# Reading an antibody interface on a Rieske domain

The target is a Rieske 2Fe-2S domain-containing protein from an Acidobacteriota bacterium, and the binder is an antibody Fv.

Target sequence: MSDKRLYKIATKDEIKPGSGKSVNVGRDTIAIFNFDGEFYALDDLCPHRGAPLCEGFLDAGKVFCPWHCFDFNLKTGESETIPSMRVQAYELKIDGDDIYLLY

Starting design: VH: QVQLVQSGAEVKKPGSSVKVSCKASGGFDSDDTISWVRQAPGQGLEWMGWIHPEYGYTNYAQKFQGRVIITADESSNTAYMELNSLKSEDTAVYYCAKHMHAYDDDSGVERLSALDIWGQGTMVTVSS VL: DIVLTQTPLSLPVSLGDQASISCRSSQSLLEYEKFIQLHWYLQKPGQSPKLLIYKISNRFSGVPDRFSGSGSGTDFTLKISRVEAEDLGVYFCSQFFGPFPLTFGAGTKLELK

Folding the sequences together gives this model.
Amino acid sequence: MSDKRLYKIATKDEIKPGSGKSVNVGRDTIAIFNFDGEFYALDDLCPHRGAPLCEGFLDAGKVFCPWHCFDFNLKTGESETIPSMRVQAYELKIDGDDIYLLY
Amino acid sequence: QVQLVQSGAEVKKPGSSVKVSCKASGGFDSDDTISWVRQAPGQGLEWMGWIHPEYGYTNYAQKFQGRVIITADESSNTAYMELNSLKSEDTAVYYCAKHMHAYDDDSGVERLSALDIWGQGTMVTVSS
Amino acid sequence: DIVLTQTPLSLPVSLGDQASISCRSSQSLLEYEKFIQLHWYLQKPGQSPKLLIYKISNRFSGVPDRFSGSGSGTDFTLKISRVEAEDLGVYFCSQFFGPFPLTFGAGTKLELK
Repeated sequence: MSDKRLYKIATKDEIKPGSGKSVNVGRDTIAIFNFDGEFYALDDLCPHRGAPLCEGFLDAGKVFCPWHCFDFNLKTGESETIPSMRVQAYELKIDGDDIYLLY
Repeated sequence: QVQLVQSGAEVKKPGSSVKVSCKASGGFDSDDTISWVRQAPGQGLEWMGWIHPEYGYTNYAQKFQGRVIITADESSNTAYMELNSLKSEDTAVYYCAKHMHAYDDDSGVERLSALDIWGQGTMVTVSS
Repeated sequence: DIVLTQTPLSLPVSLGDQASISCRSSQSLLEYEKFIQLHWYLQKPGQSPKLLIYKISNRFSGVPDRFSGSGSGTDFTLKISRVEAEDLGVYFCSQFFGPFPLTFGAGTKLELK
């Protein structure tokens, strides 16, 4: 049985290219990113000190933590520079202008 | 108040290596990021790279990639910069410097920012 | 890498003069960052650089109010309203942007004419 459901979390125009937005879904805070017109979802809290990744810098398919610039891959949530560090990545479904999180 | 105290001046031959130390009085904070910046005589400032001491996370300027190794030893509260395959143009004063964090009013978070504390510098002379 | 071009490279002054130093970036800093990392340092002879201004216009602790910074996009300026002898030295602008290299301008030497 599937435990996941779709939650509408944003519209495309709420998240400008090169930026992110956080949303609360269940007990989690999720960062939604717009990188070059493609949308991605990660846990918002940087594992190091809990800085919000939605405020991070986007480049080369990664988000960089605002506090110390630790990197996380937007698709996988894995850090290239610190291989033991990762965040949960989530699947998104786009319907027209609406963004849904599979949670 | 943190102070950064660097090792003493060095004279080196071309082709050798140098390792400069930078000790943080009072130790490194878990949030500290240390940059290395050099200055050739009569010239400007040139960033070499940074390190986050707790995780050993480094980022190097492209010019120095492959020649510079930046490390840190938390037990001794010391960061190190090693530069290999020295040439006469590597003659410079080498500084370590600590980044501050600065508040971003728009987002409400603090971000890695300017170099607010600098070591006294270490002169490295490369002569044949 | 973002190149910072400082003008002038040398600025001869008399004490009490107003001084103005320009820093121009090769790319708009606004395009790359939500938070502009354009900073100014002063290096006096035989000393380490010291932070003067961070984030374009914020005076660092202990910096006199005769120093001010301004600018946006590609053009940034440091002004000294009344030059004092302790202000003489070389001024550097700098920037960095996420994981990208920190870069410095070539410096402007403020010196007595």

The target's site combines strand residues Phe57, Asp59, Phe64, Cys69 and Phe70 with loop residues His48, Arg49, Pro52, Glu55, Gly56, Pro66, Trp67, His68, Thr81, Ile82 and Met85. Numbering is sequential along each chain. Binder residues are marked VH or VL, and unmarked residues are the target's.

Every structure here is computed, and every binding outcome is a prediction from the modelled interface, not a measurement. Each round starts from the best design so far and is compared with it.

## Around Trp67, His68 and Phe70

Do VH T33I, G56S and E110R, with VL G98P, make this binder stickier to the target? Yes, it is predicted to be stickier, and all four are kept. In CDR-H1, VH Ile33 packs against His68, where threonine had no steady contact. In CDR-H3, VH Arg110 packs on Trp67 and hydrogen-bonds to it through its own backbone, where glutamate only grazed it. VL Pro98 settles against Cys69, while VH position 56 stays out of contact. Closer packing may outweigh a few contacts lost nearby, but no single substitution can take the credit.

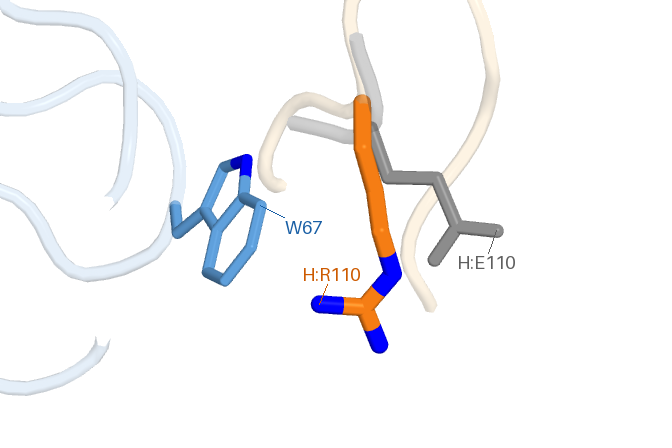
VH E110R beside target Trp67, with the old side chain gray, the new one orange and the target blue. Dashes in these pictures mark polar contacts in a single prediction; some don't hold up in repeat predictions, and the text doesn't count them.

Does the variant with VH Y57K and VL P101S weaken or strengthen the association? It strengthens it in the model, and both are carried forward. In CDR-H2, VH Tyr57 hydrogen-bonded to the Cys69 backbone and packed on Cys69, Phe70, Thr81 and Ile82. Lysine keeps only Phe70. VL position 101 has no steady contact either way, though its neighbor VL Phe100 now reaches Phe64. These contacts do not readily explain the gain.

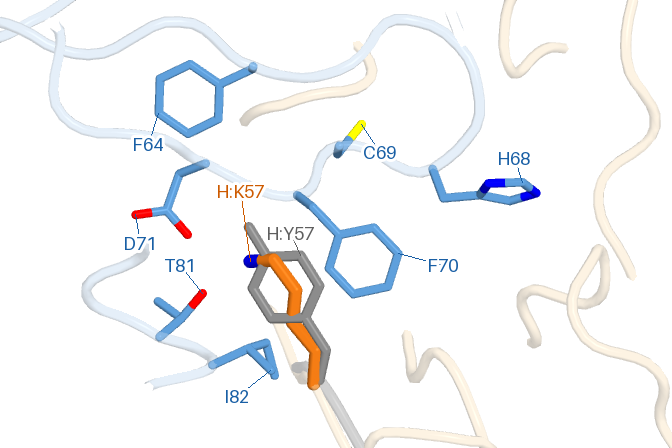
VH Y57K near target Cys69, Phe70, Thr81 and Ile82.

Do VH D31N and Y55K hurt or help binding? They are predicted to hurt it badly, leaving no reliable pose. VH Asp31 formed a salt bridge with Arg49 and a hydrogen bond with His68, and asparagine lacks the charge for that bridge. VH Tyr55 rested against His48, Phe70, Ile82 and Met85, a largely nonpolar patch that probably suits a ring better than a charged lysine. Either loss could be responsible.

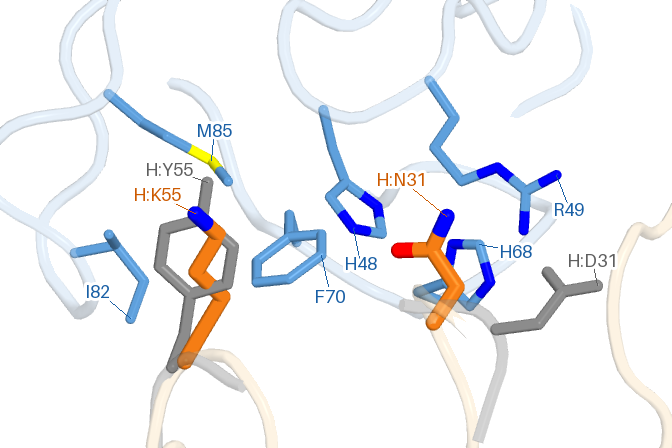
VH Y55K and D31N laid onto the earlier pose, with target His48, Arg49, His68 and Phe70.

Does combining VH Y55R and L112A with VL Y32R and F35L enhance binding? No, predicted binding falls sharply, and the model cannot place the binder confidently. Three aromatic rings go at once: VH Tyr55 from its patch, and VL Tyr32 and Phe35 of CDR-L1 from against Phe57. VH Leu112 made a backbone hydrogen bond with Pro66, which alanine could in principle keep, so lost ring packing is the more natural suspect.

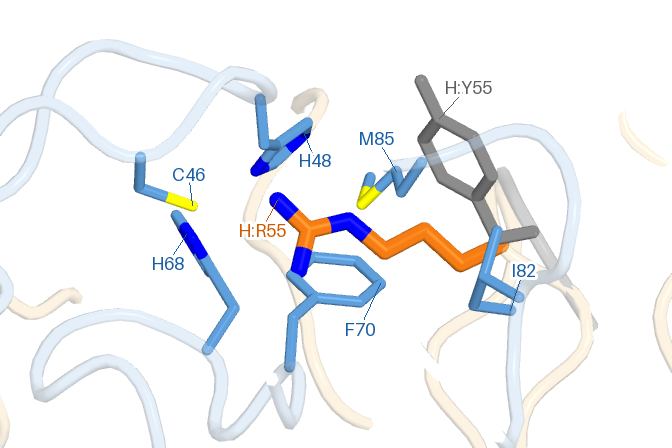
VH Y55R laid onto the earlier pose, with target His48, Phe70, Ile82 and Met85.

## The heavy-chain loops from Glu55 to Met85

Would VH R110L and R111Y leave the binder binding any differently? No, essentially no differently in the prediction, so neither is kept. VH Leu110 retains both the backbone hydrogen bond and the packing with Trp67. VH Tyr111, like the arginine, hydrogen-bonds to the Glu55 backbone and packs on Pro66, and it also leans on Glu55. With these contacts preserved, the two positive charges appear dispensable here.

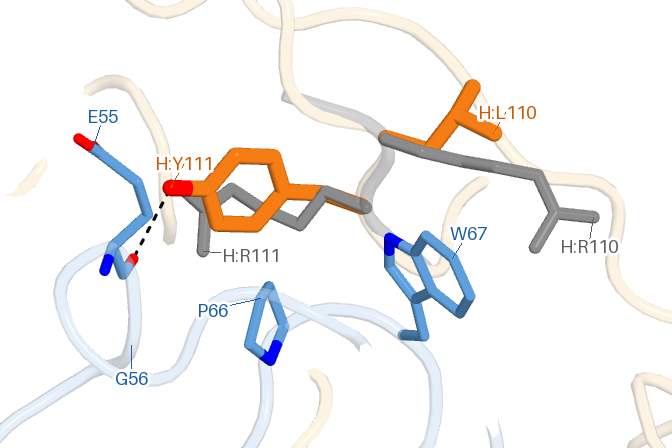
VH R111Y and R110L with target Glu55, Pro66 and Trp67.

What's the binding verdict on VH Y55N with VL P98I? Unfavorable: predicted binding is weaker, and the binder adopts a different pose. VH Asn55 leaves the tyrosine's patch and hydrogen-bonds to Ser19 and the backbones of Pro17 and Gly18. VL Ile98 brushes Phe57, Asp59 and Phe64, where proline brushed Cys69. Every replacement of VH Tyr55 has accompanied a lost or changed pose, suggesting that the ring anchors the binder, although it is never changed alone.

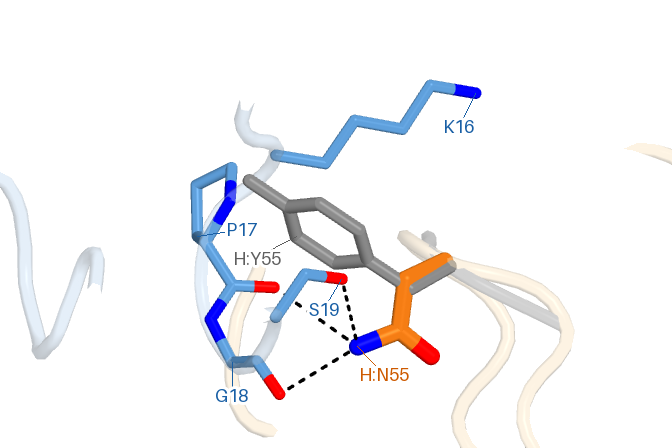
VH Y55N with the old binder laid onto the new pose, near target Pro17, Gly18 and Ser19.

Does VH Y103L make the binder stickier? No, it is modelled as about equally sticky, and the tyrosine stays. Neither side chain at this CDR-H3 position makes steady contact with the target, so there is little to gain or lose directly. New packing elsewhere, between VH Ser30 and Arg49, brings no evident benefit.

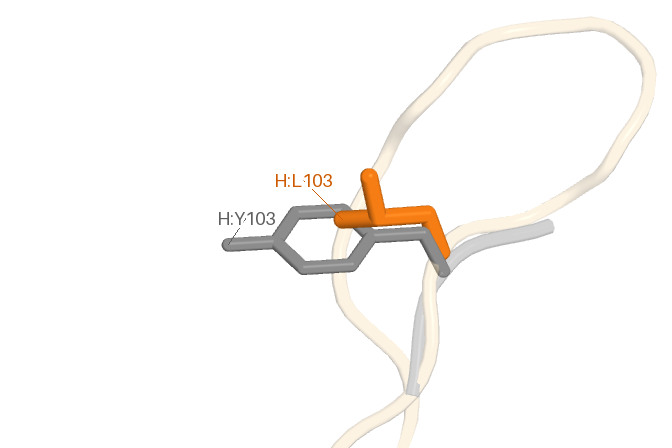
VH Y103L, with no target residue close enough to be drawn.

Does VH V109I weaken or strengthen the association? It does neither in the prediction, and valine is retained. In CDR-H3, VH Val109 packs against Pro52, Glu55 and Pro66, while isoleucine keeps only Pro52 and Glu55. Both are branched and nonpolar, and the extra carbon seems to find nothing useful to fill.

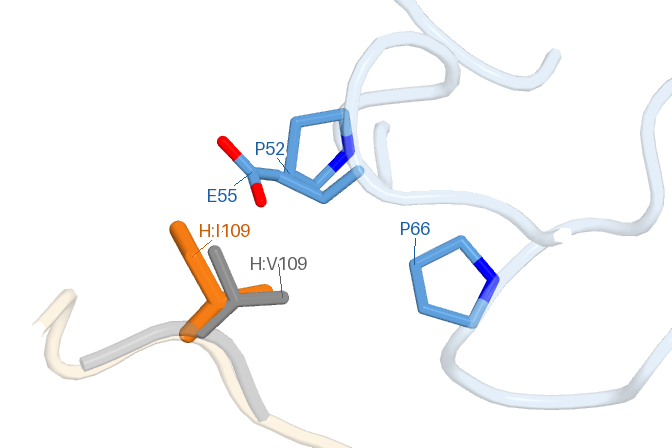
VH V109I with target Pro52, Glu55 and Pro66.

## The light chain over Phe57 and Phe64

Do VL F35L and P99Q hurt or help binding? They hurt it greatly in the model. VL Leu35 still touches Phe57 but gives up the phenylalanine's contact with Gly56. In CDR-L3, VL Gln99 touches Phe57 as well as the Phe64 that proline met. Elsewhere, VL Phe97 loses Phe57 and VH Val109 loses Pro52, while VH Arg111 gains a salt bridge to Glu55. Trading a flat ring and a rigid proline for more flexible side chains may spoil the fit to this aromatic surface.

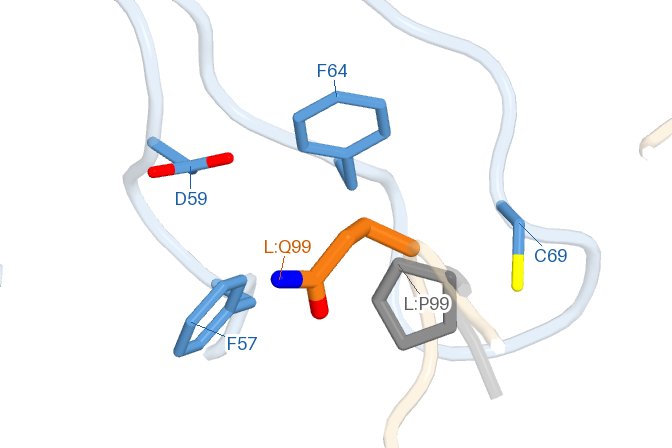
VL P99Q with target Phe57, Asp59, Phe64 and Cys69.

Does the variant with VH W50L and VL F100Y enhance binding? No, it reduces predicted binding. In CDR-H2, VH Trp50 packed on Cys69, and the smaller leucine makes no steady contact. VL Tyr100 keeps the packing on Phe57 and Phe64, and its hydroxyl allows a hydrogen bond to Asp59. Losing the tryptophan's broad surface plausibly costs more than that bond returns, though the effects are not separated.

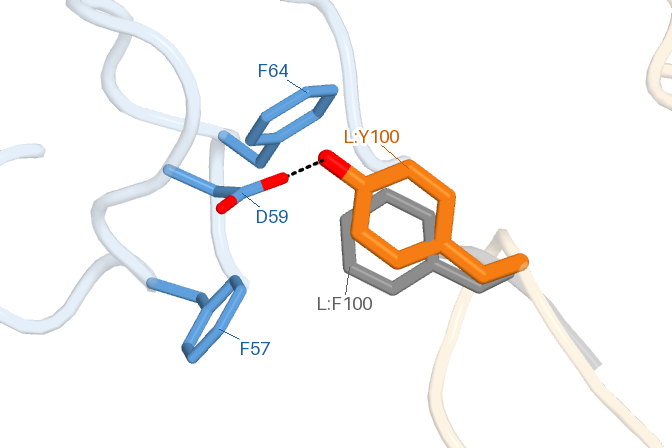
VL F100Y with target Phe57, Asp59 and Phe64.

## The loops carrying Arg49 and Trp67

Would VH I33T, D105E, R110L and L112R change how the binder binds? Yes, it is predicted to bind far more weakly, with no dependable pose. VH Ile33 had packed on His68, while VH Asp105 had no steady contact. Threonine at VH position 33 and leucine at 110 have each appeared in designs that hold a pose. That casts some suspicion on VH Arg112, whose long, charged side chain might disturb the backbone pairing that leucine made with Pro66.

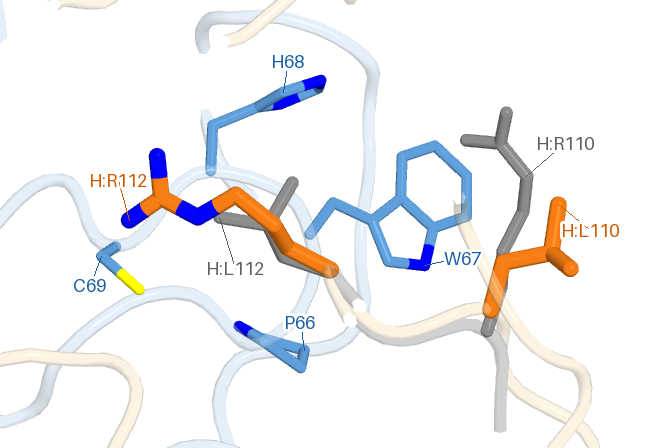
VH L112R and R110L with target Pro66, Trp67, His68 and Cys69.

What's the verdict on VH S30D, H52N, K57Y and R110E? Unfavorable: much weaker predicted binding. VH Asp30 trades serine's hydrogen bond to Arg49 for a salt bridge, VH Tyr57 regains its bond to the Cys69 backbone, and VH Glu110 keeps the Trp67 contacts. However, VH Asn52 only skims Phe70, where histidine packed on both His68 and Phe70, and VH Ile33 loses His68. Poorer packing around His68 may matter, as may undoing two substitutions from earlier improvements.

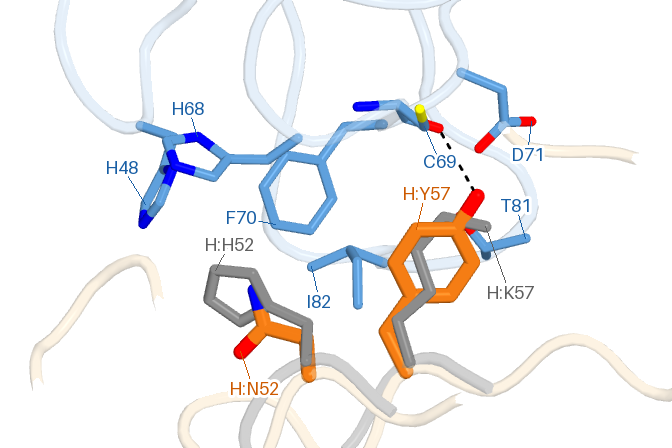
VH K57Y and H52N with target His68, Cys69, Phe70, Thr81 and Ile82.

Do VH D31E, E54D, H101N and R110A make the binder stickier? No, it is predicted to be far less sticky, and no trustworthy pose emerges. The acid swaps keep their charge but change their reach, where VH Asp31 met Arg49 and His68, and VH Glu54 hydrogen-bonded to His48. VH His101 and Arg110 both packed on and hydrogen-bonded to Trp67, and their replacements are smaller. Misplaced acids, a less covered Trp67, or both could explain the drop.

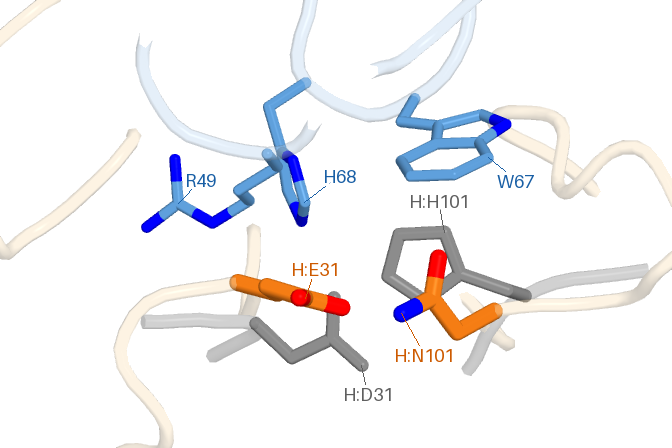
VH D31E and H101N with target Arg49, Trp67 and His68.

Does VH V109K weaken or strengthen the association? Neither, by prediction, so valine stays. Lysine packs on Glu55 but gives up Pro52 and Pro66, and it forms no salt bridge with that acid. Other charge pairings shift: VH Lys57 gains a bridge to Asp71, while VL Lys34 loses one to Glu55. With valine, isoleucine and lysine faring alike, this position looks tolerant.

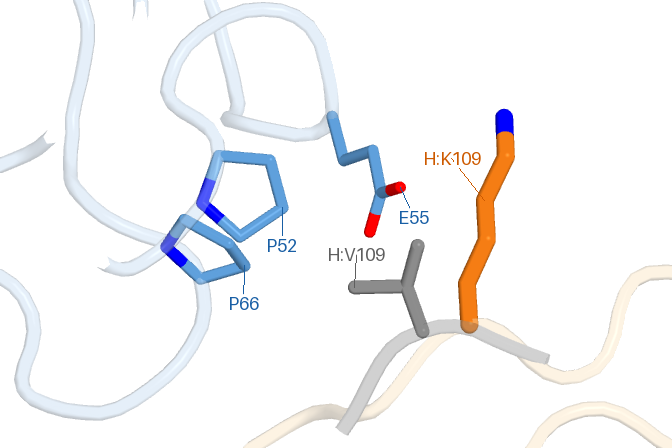
VH V109K with target Pro52, Glu55 and Pro66.

Does VH D29F hurt or help binding? It helps in the model, and the substitution is kept. Neither residue at this CDR-H1 position contacts the target steadily. Yet nearby VH Asp31 gains a hydrogen bond to His48, plus packing and a backbone hydrogen bond with His68, while VH Ser30 loses its bond to Arg49. As the only substitution, phenylalanine earns the credit, probably by reshaping the loop so that VH Asp31 sits better.

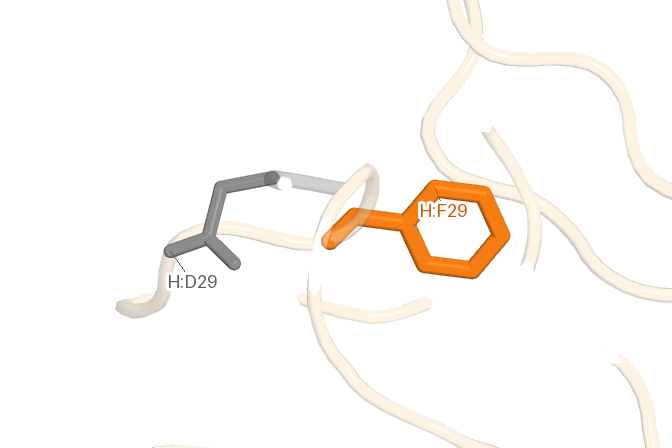
VH D29F, with no target residue near enough to be shown.

Do VH I33T, K57Y and R110L, with VL E31K, enhance binding? No, they reduce predicted binding and are dropped. VL Lys31 forms a new salt bridge with Asp36, and VH Tyr57 recovers its broad contacts around Phe70. But VH Thr33 hardly reaches His68, VH Leu110 keeps its backbone bond without packing on Trp67, and VH Asp31 loses contacts with His48 and His68. A looser hold on these histidines may outweigh the additions.

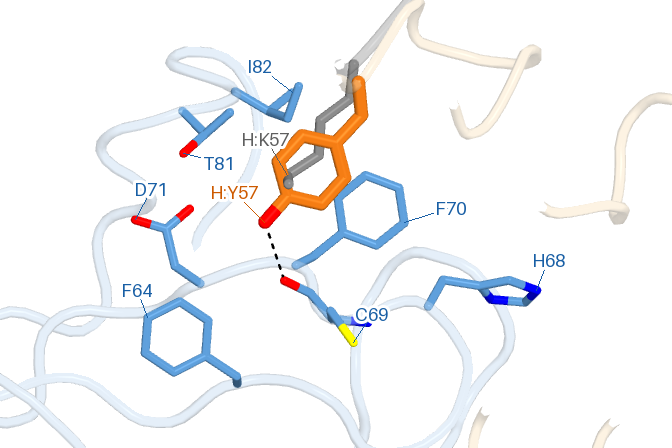
VH K57Y with target Cys69, Phe70, Thr81 and Ile82.

## What this target wants

The best design overall carries VH D29F, T33I, G56S, Y57K and E110R, with VL G98P and P101S. It has a confidently modelled interface and is predicted to bind far better than the starting design.

Final design: VH: QVQLVQSGAEVKKPGSSVKVSCKASGGFFSDDIISWVRQAPGQGLEWMGWIHPEYSKTNYAQKFQGRVIITADESSNTAYMELNSLKSEDTAVYYCAKHMHAYDDDSGVRRLSALDIWGQGTMVTVSS VL: DIVLTQTPLSLPVSLGDQASISCRSSQSLLEYEKFIQLHWYLQKPGQSPKLLIYKISNRFSGVPDRFSGSGSGTDFTLKISRVEAEDLGVYFCSQFFPPFSLTFGAGTKLELK

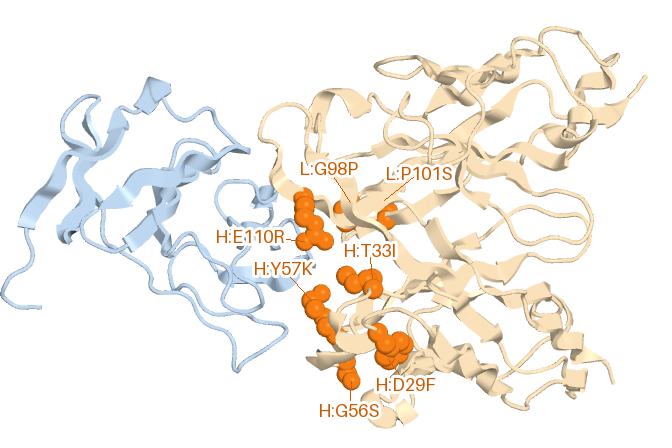
The whole final complex, with the target pale blue, the binder pale orange and side chains that differ from the start as orange spheres.

The predictions favor close packing around His68 and Phe70, with nonpolar VH Ile33 and the rings of VH Trp50, His52 and Tyr55. Beside them, they favor acids of the present lengths, VH Asp31 and Glu54, facing Arg49 and His48, with VH Phe29 apparently supporting CDR-H1 indirectly. Along Pro66 and Trp67, they favor keeping VH His101 and Leu112 and the backbone hydrogen bonds of CDR-H3. Over Phe57, Phe64 and Cys69, they favor aromatic VL Tyr32, Phe35, Phe97 and Phe100, with rigid VL Pro98 and Pro99. Most of these preferences are inferred from grouped substitutions.

VH positions 103 and 109 to 111 tolerate the few changes tested apart from other sites, without predicted gain. The predictions argue against replacing interface rings with smaller or charged side chains, with VH Lys57 a notable exception, and against giving up packing for an extra salt bridge or hydrogen bond.